# Designing a minibinder against 5'(3')-deoxyribonucleotidase

This site on 5'(3')-deoxyribonucleotidase mixes exposed hydrophobic side chains, charged groups and the backbone of a β-strand. The chemical problem for a 66-residue minibinder is to displace water from that surface while compensating the polar groups it covers.

Target sequence: MVIFVDMDEVIADTYGAHIEIYNKQFSENLTLELCNGNEVWRMVPPERQQSVRDHARNRGFFRNLKPIKNAQVVLRKLNEKHEVYIASAAMQFPNSLEEKSDWLDEHLSFIPWQNRILCGHKHILLGDVLIDDRSYNLEKFDGRTLLFTSPHNIRTTGFERANNWLEVADKLL

Starting binder sequence: MKEIPSKEFIERLEKKLAETDDPDYRESLKEAIKQAKNNPTVRGRELRGHLLMEVVFKGKPLIFAV

Here is the predicted structure of the unmutated complex.
């Protein structure tokens, strides 16, 4: 099968990075539980919201992301059986292309650069499976969609859901 | 993923440009055609009939969906 996998909130923990940076920046104790399914920037005082939204514009944001639990192990096994492509949003933030490339070289070295696709619209991709955390990317994909659980989509319905990488393994391995 | 000869790749991009009215997609296609004609690092690629553009950016090869 040809499998497309989103990077942000599927392989790399951007949600946790926003919380960690915010707490360090403002000496706060925001938790994933306190966010209660909201975007991180919605959970902070109005005068701080733009700062949180701008985290991804800062040098090092994408380069220093933590891998999501079991993503590397399961993706390696999927890549042995299938054609796996990392599909990532193009040109959204300064330096994101270089930092995402370096991050993937470090954490997903078994995925060659040829299998790392930059795109503006993920529905234009032609393949068998799309794994993504955003419903707007899944709605128009012509194939099997897996909504990967992220803190911001816990109330989203209407899609086949995978709550973690072990569930992805059970569905696709 | 298959490499497409440069002439064929440009022709297929020009066909896509002729077939779309979306201003943002048209601008993206015009830039891709300009790159394919003028940048010697560009290689056209295909995945299941979908066009991809390989280009060297800051010393690194990148793949773009077109």
């Amino acid at each position: 099968m040809v499998i497309f996998v989103d990077m942000d909130e599927v392989i790399a923990d951007t949600y946790g990075a926003h919380i960690e940076i915010y707490n360090k920046q403002f000496s706060e104790n925001l938790t994933l539980e306190l966010c209660n399914g909201n975007e991180v920037w919605r959970m902070v005082p109005p005068e701080r919201q733009q700062s949180v939204r701008d985290h991804a514009r800062n040098r090092g944001f994408f380069r220093n992301l933590k891998p999501i639990k079991n993503a590397q192990v399961v993706l390696r096994k999927l890549n042995e059986k299938h054609e796996v492509y990392i599909a990532s949003a193009a040109m959204q933030f300064p330096n994101s292309l270089e930092e995402k490339s370096d991050w993937l070289d470090e954490h997903l070295s078994f995925i060659p650069w040829q299998n790392r696709i930059l795109c503006g619209h993920k529905h234009i991709l032609l393949g068998d499976v799309l794994i993504d955390d955003r419903s707007y990317n899944l709605e128009k994909f012509d194939g099997r969609t897996l909504l990967f659980t992220s803190p911001h989509n816990i109330r989203t319905t209407g899609f086949e859901r995978a709550n973690n990488w072990l569930e992805v393994a059970d569905k696709l391995l | 993923m298959k490499e497409i000869p440069s002439k064929e790749f440009i022709e297929r991009l020009e066909k896509k440009l002729a077939e779309t009215d979306d201003p943002d997609y048209r601008e993206s296609l015009k830039e891709a055609i300009k790159q394919a004609k003028n940048n010697p690092t560009v290689r056209g690629r295909e995945l299941r009939g979908h066009l991809l553009m390989e280009v060297v950016f800051k010393g690194k090869p990148l793949i773009f969906a077109v």

The structures and binding outcomes described here are all computed predictions, not measurements. Each round makes one or more substitutions in the parent, meaning the best binder up to that point. In the starting design, the binder's fourth strand lies along the target strand carrying L118, with its second and third strands making contacts nearby.

1. L47->G and F64->R together give a far poorer predicted binder, and the starting design remains the parent. In that design, L47 on the second strand rests against target F4 and Y85, while F64 on the fourth covers target L118. The variant cannot be placed reliably on the target, so its contacts are unknown. Glycine removes a hydrophobic side chain and arginine brings charge to a nonpolar contact, and either could be responsible.

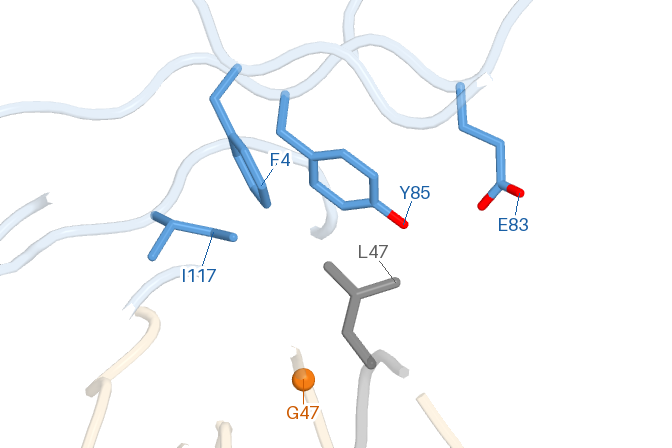
L47->G is overlaid on the parent's pose, with the old side chain in gray, the new residue in orange and target F4, E83, Y85 and I117 in blue. Dashes in these pictures mark polar contacts in a single prediction; only those that persist from model to model count as bonds in the text.

2. With L62->F, predicted binding is greatly improved, and the variant becomes the parent. Leucine at this fourth-strand position reaches only target L118, whereas phenylalanine also meets L97 and S101 on a target helix. The larger ring probably fills space between the target's strand and helix. The binder's second helix also comes into contact, D24 with target M91 and Q92 and Y25 with target G120, although binder K60 loses its salt bridge to target D105.

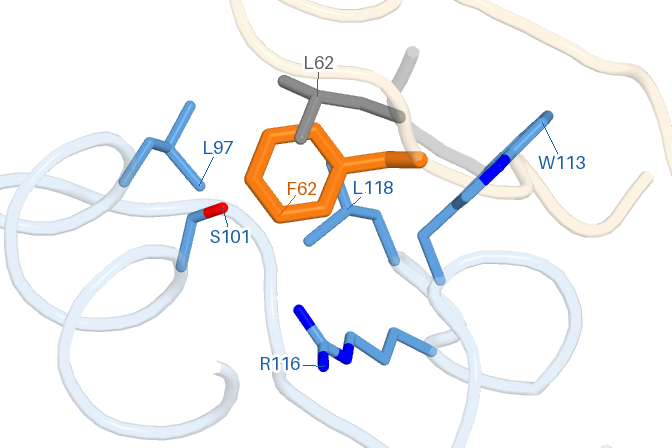
L62->F is shown with target L97, S101, W113, R116 and L118.

3. R48->Q is expected to reduce affinity and is not kept. From a binder loop, the arginine lies against target V2 and L126 and forms a salt bridge with target D128. Glutamine, shorter and neutral, retains only the V2 contact. The lost charge pair is a likely cause, though the contacts of binder D24 and Y25 gained in the previous round also disappear.

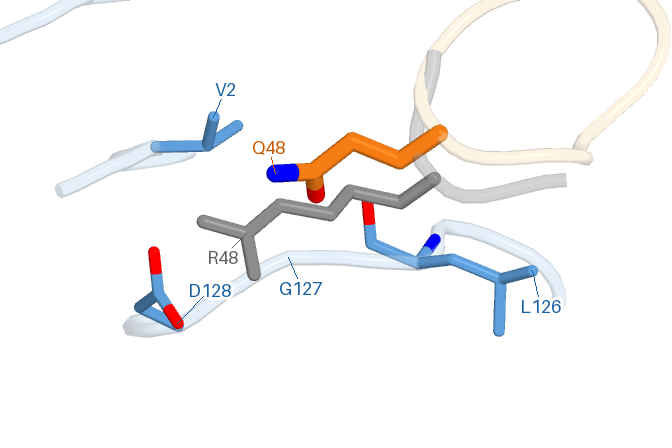
R48->Q is shown with target V2, L126, G127 and D128.

4. Combining I63->L with A65->W sharply reduces predicted binding, so the parent stands. Both parent residues pair with the target's backbone, I63 with R116 and L118 and A65 with L118, and I63 also nestles against target W113, Q114 and I117. No dependable bound arrangement emerges for the variant. Losing a strand-favoring, β-branched residue or adding a bulky indole might upset the pairing, but the effects cannot be separated.

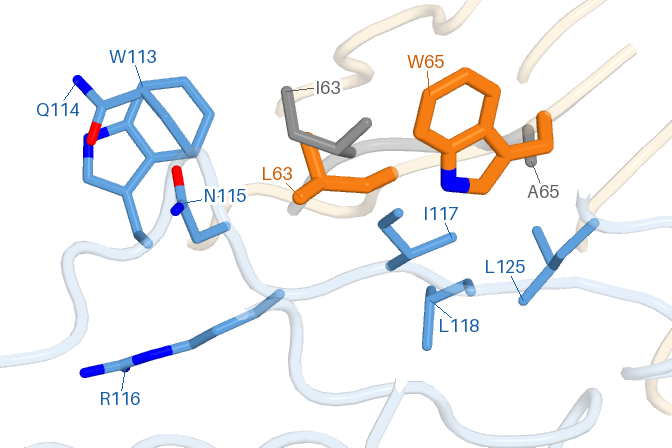
I63->L and A65->W are overlaid on the parent's pose beside target W113 through L118 and L125.

5. V56->Y with F62->L makes a much poorer predicted binder, and neither is retained. Position 56, on the binder's third strand, has no persistent target contact as valine or tyrosine. Leucine at 62 keeps target L118 but gives up L97 and S101, and the binder shifts on the surface. This reversal of round 2 may explain much of the loss, despite new salt bridges from binder K58 and K60 to target E98 and D105.

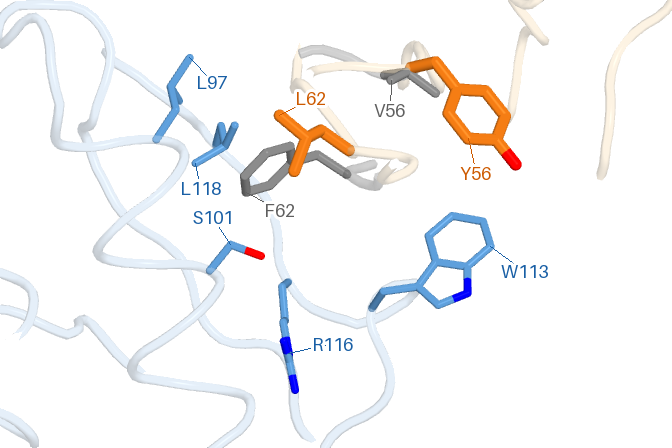
F62->L and V56->Y are shown with target L97, S101, W113, R116 and L118.

6. H50->N and F64->L are together expected to enhance affinity, and both pass into the parent. On the third strand, asparagine keeps histidine's contacts with target L125 and L126, including the hydrogen bond to the L126 backbone, but drops the bond to target I124. Leucine at 64 covers target L118 as phenylalanine does. Elsewhere, binder L52 gains target I117 and binder K60 hydrogen-bonds to target S101, while binder I63 loses its backbone bond to target R116. The smaller side chains may let the sheet settle differently, but neither can be credited alone.

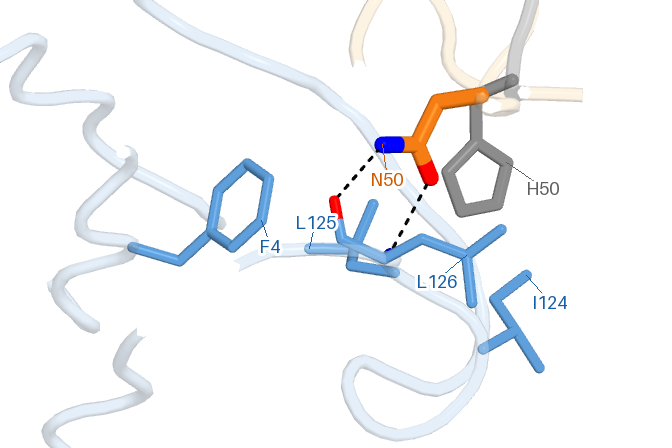
H50->N is shown with target F4, I124, L125 and L126.

7. After E54->M, predicted binding is essentially unchanged, and the parent keeps glutamate. Either side chain at this third-strand position leans on target W113, which suggests that the contact depends on the aliphatic stretch they share more than on charge. Binder L47 loses target F4, and binder K60 its hydrogen bond to target S101, at no evident cost.

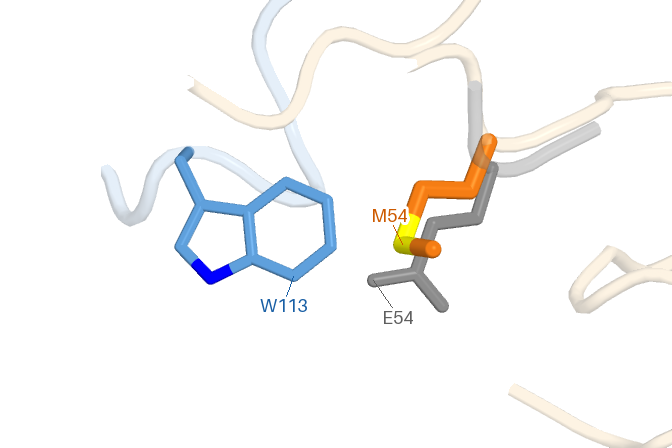
E54->M is shown beside target W113.

8. K16->Y yields a better predicted binder and is carried forward. The position lies on the binder's first helix, and lysine and tyrosine alike only graze target I124, so the direct contacts do not explain the gain. The effect may be indirect, since the second helix changes partners: binder D24 leaves target M91 and Q92 for a salt bridge with target R57 and contact with P94, and binder Y25 trades target C119 for M91.

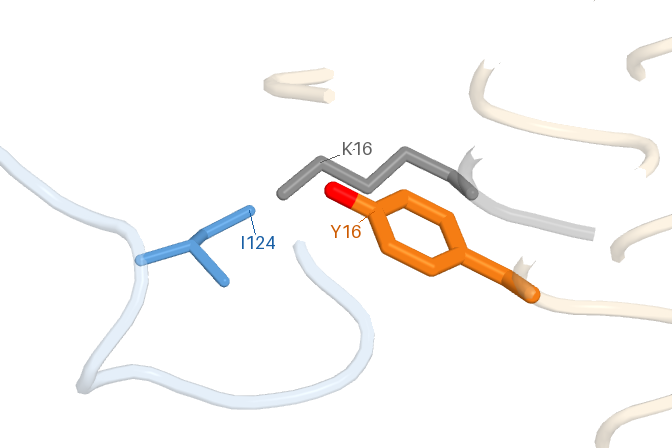
K16->Y is shown beside target I124.

9. Pairing D24->N with F62->L reduces predicted binding, and the parent is unchanged. Asparagine loses the salt bridge to target R57, though it stays against target P94 and hydrogen-bonds to the backbone of target Q92. Leucine at 62 reaches target L97 and L118 but not S101, and binder F57 loses target M91 and L118. Given round 2, the missing ring is the likelier cause, although this pair does not isolate it.

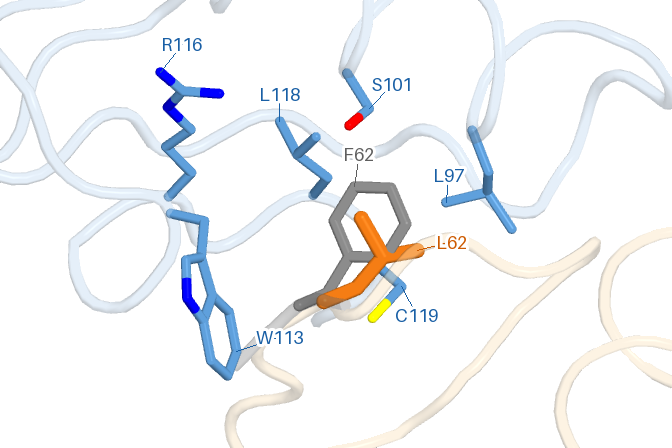
F62->L is shown with target L97, S101, W113, R116, L118 and C119.

10. S28->L leaves expected affinity about where it was and is not adopted. Serine, on the second helix, touches target M91 and hydrogen-bonds to its backbone. A leucine side chain cannot make that bond and only brushes target A90 and L118. New contacts from binder Y25 to target A90 and binder L52 to target I117 may compensate, or the bond may contribute little.

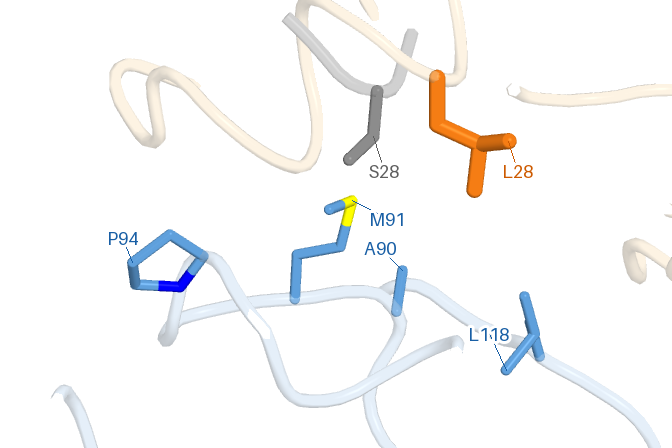
S28->L is shown with target A90, M91, P94 and L118.

11. R48->V plus F57->Y is expected to reduce affinity severely, and both are dropped. Valine touches target V2 and L126 but cannot pair with target D128, echoing round 3. Binder F57, on the third strand, sits among target M91, L97 and L118, and tyrosine there loses L118. Its hydroxyl may be unwelcome in such nonpolar surroundings, but its share of the damage is unknown.

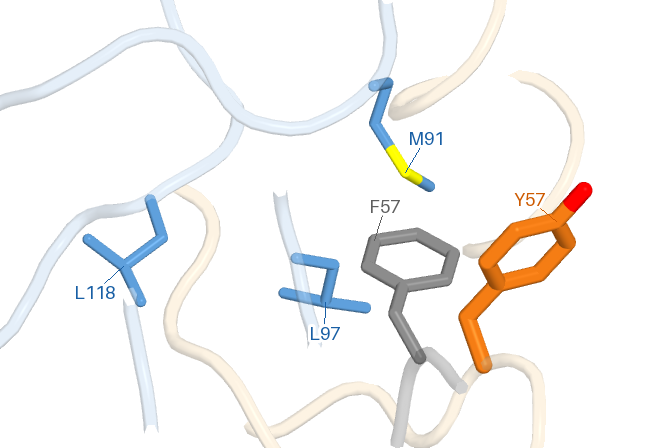
F57->Y is shown with target M91, L97 and L118.

12. D24->G makes no appreciable difference to predicted binding, so aspartate stays. The salt bridge to target R57 and the packing against target P94 give way to glancing contact with target M91, Q92 and P94. That charge pair apparently adds little, perhaps because its attraction scarcely repays the cost of shedding water.

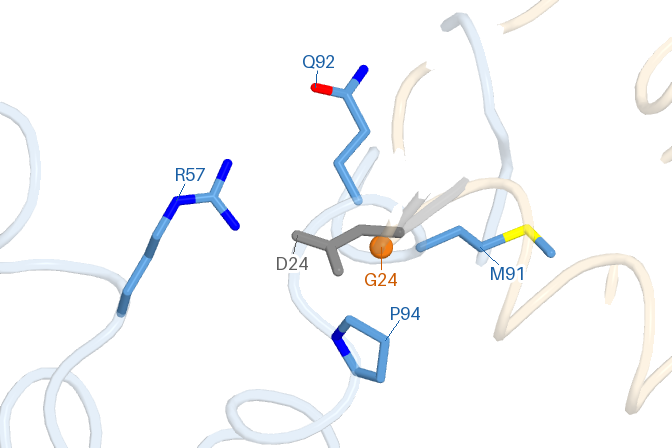
D24->G is shown with target R57, M91, Q92 and P94.

13. The variant carrying E54->D and F62->V is a poorer predicted binder and is set aside. Aspartate still reaches target W113, as glutamate and methionine do. Valine at 62 holds only target L118, losing L97 and S101, and binder R45 moves its hydrogen bond from target Y85 to the backbone of target Q114. The short side chain at 62 is the more plausible cause, though E54->D may contribute.

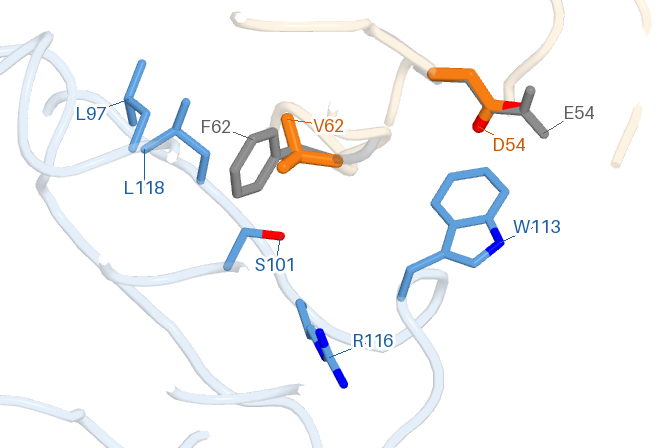
F62->V and E54->D are shown with target L97, S101, W113, R116 and L118.

14. With L64->Y, predicted binding is greatly reduced, and the parent keeps leucine. Leucine touches both M91 and L118 of the target, tyrosine only L118. The second helix also loses contacts, binder D24 with target R57 and P94 and binder Y25 with target M91. Because earlier parents accommodate phenylalanine here, ring size alone is an incomplete explanation, and the added length and polarity of the hydroxyl may be the problem.

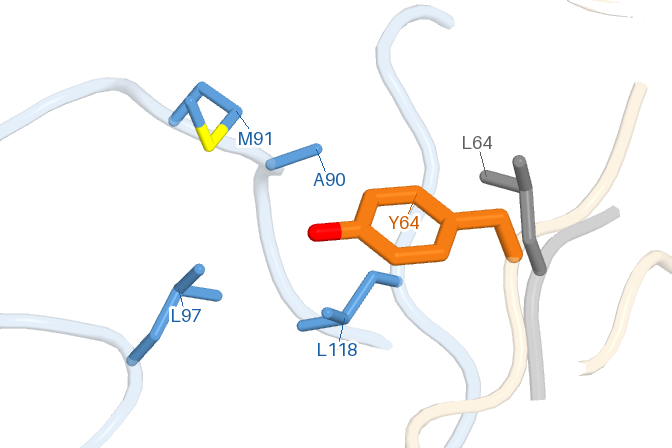
L64->Y is shown with target A90, M91, L97 and L118.

15. F62->I lowers expected affinity, so phenylalanine remains. Isoleucine preserves contact with target L97 and L118 but falls short of S101, and the neighboring binder I63 loses its backbone hydrogen bond to target R116. This single substitution suggests that hydrophobicity is not enough at 62, and that the reach and flat shape of the ring matter.

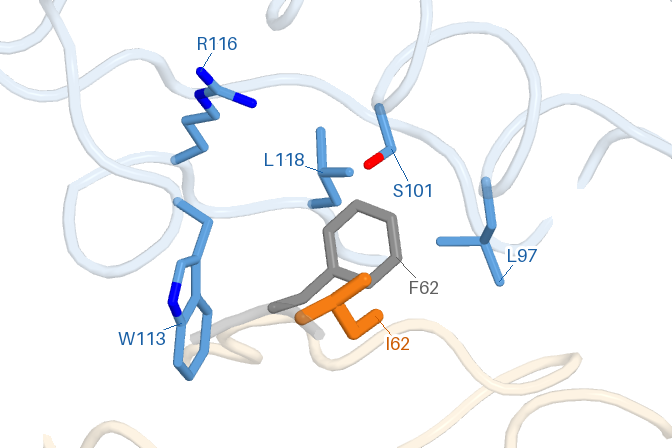
F62->I is shown with target L97, S101, W113, R116 and L118.

16. S28->M gives a predicted binder on a par with the parent, which keeps serine. Methionine exchanges the hydrogen bond and contact with target M91 for packing against target A90, F93 and L118, while binder Y25 loses target M91 and Q92. As with leucine at this position, gains and losses seem to balance.

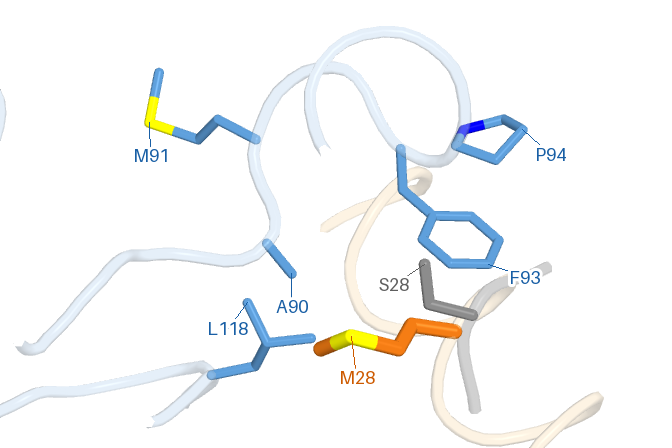
S28->M is shown with target A90, M91, F93, P94 and L118.

17. L64->R is a poorer predicted binder and is not carried forward. Where leucine sits against target M91 and L118, arginine only skims them, and binder S28 loses its hydrogen bond to the target M91 backbone. A charged group is costly to bury beside nonpolar side chains, so together with the tyrosine result this suggests that the position prefers a wholly hydrophobic residue.

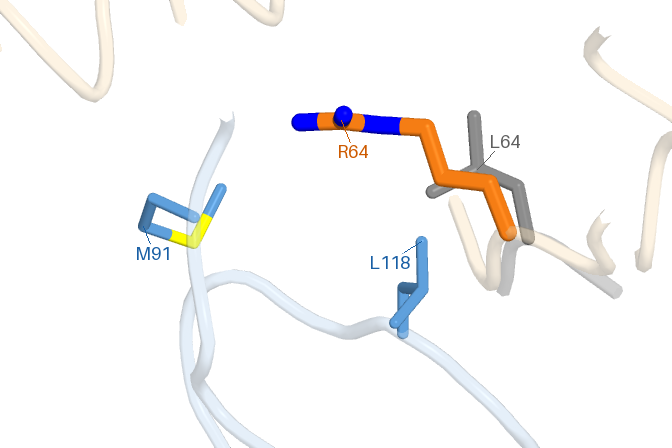
L64->R is shown with target M91 and L118.

The best design overall is the parent established in round 8. It carries K16->Y, H50->N, L62->F and F64->L, has a confidently modelled interface, and is a far better predicted binder than the starting design.

Final binder sequence: MKEIPSKEFIERLEKYLAETDDPDYRESLKEAIKQAKNNPTVRGRELRGNLLMEVVFKGKPFILAV

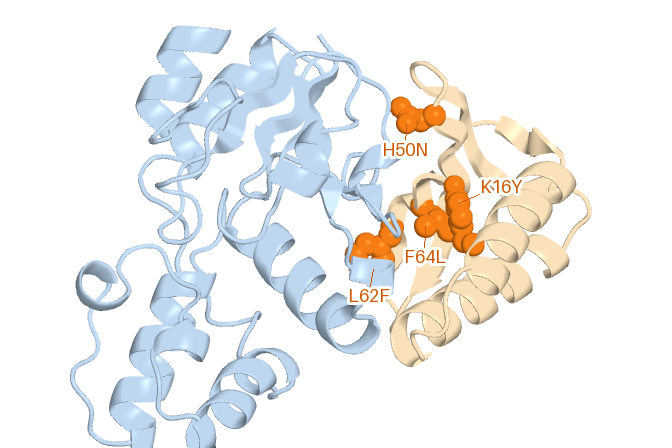
The whole final complex is shown with the target in pale blue, the binder in pale orange and the side chains that differ from the start as orange spheres.

Against this target, the predictions favor a paired strand surrounded by closely fitted hydrophobic side chains. Binder I63 and A65 supply the backbone hydrogen bonds to target R116 and L118, while binder F57, F62 and L64 cover the patch formed by target M91, L97 and L118. The clearest preference is for phenylalanine at 62, the only residue tried there that also reaches target S101. Position 64 is best served by a nonpolar residue such as leucine, and position 48 by an arginine that can pair with target D128. Tyrosine at binder 16 is favored for reasons the contacts leave open, and asparagine at binder 50 is supported only in combination with L64.

The predictions argue against aliphatic replacements at binder 62, tyrosine or arginine at 64, and removing the charge at 48. Binder L47, F57, I63 and A65 are prudent to keep, although each was changed only alongside another substitution. There is more freedom at binder 24, 28 and 54, where the single substitutions tried leave predicted binding about the same.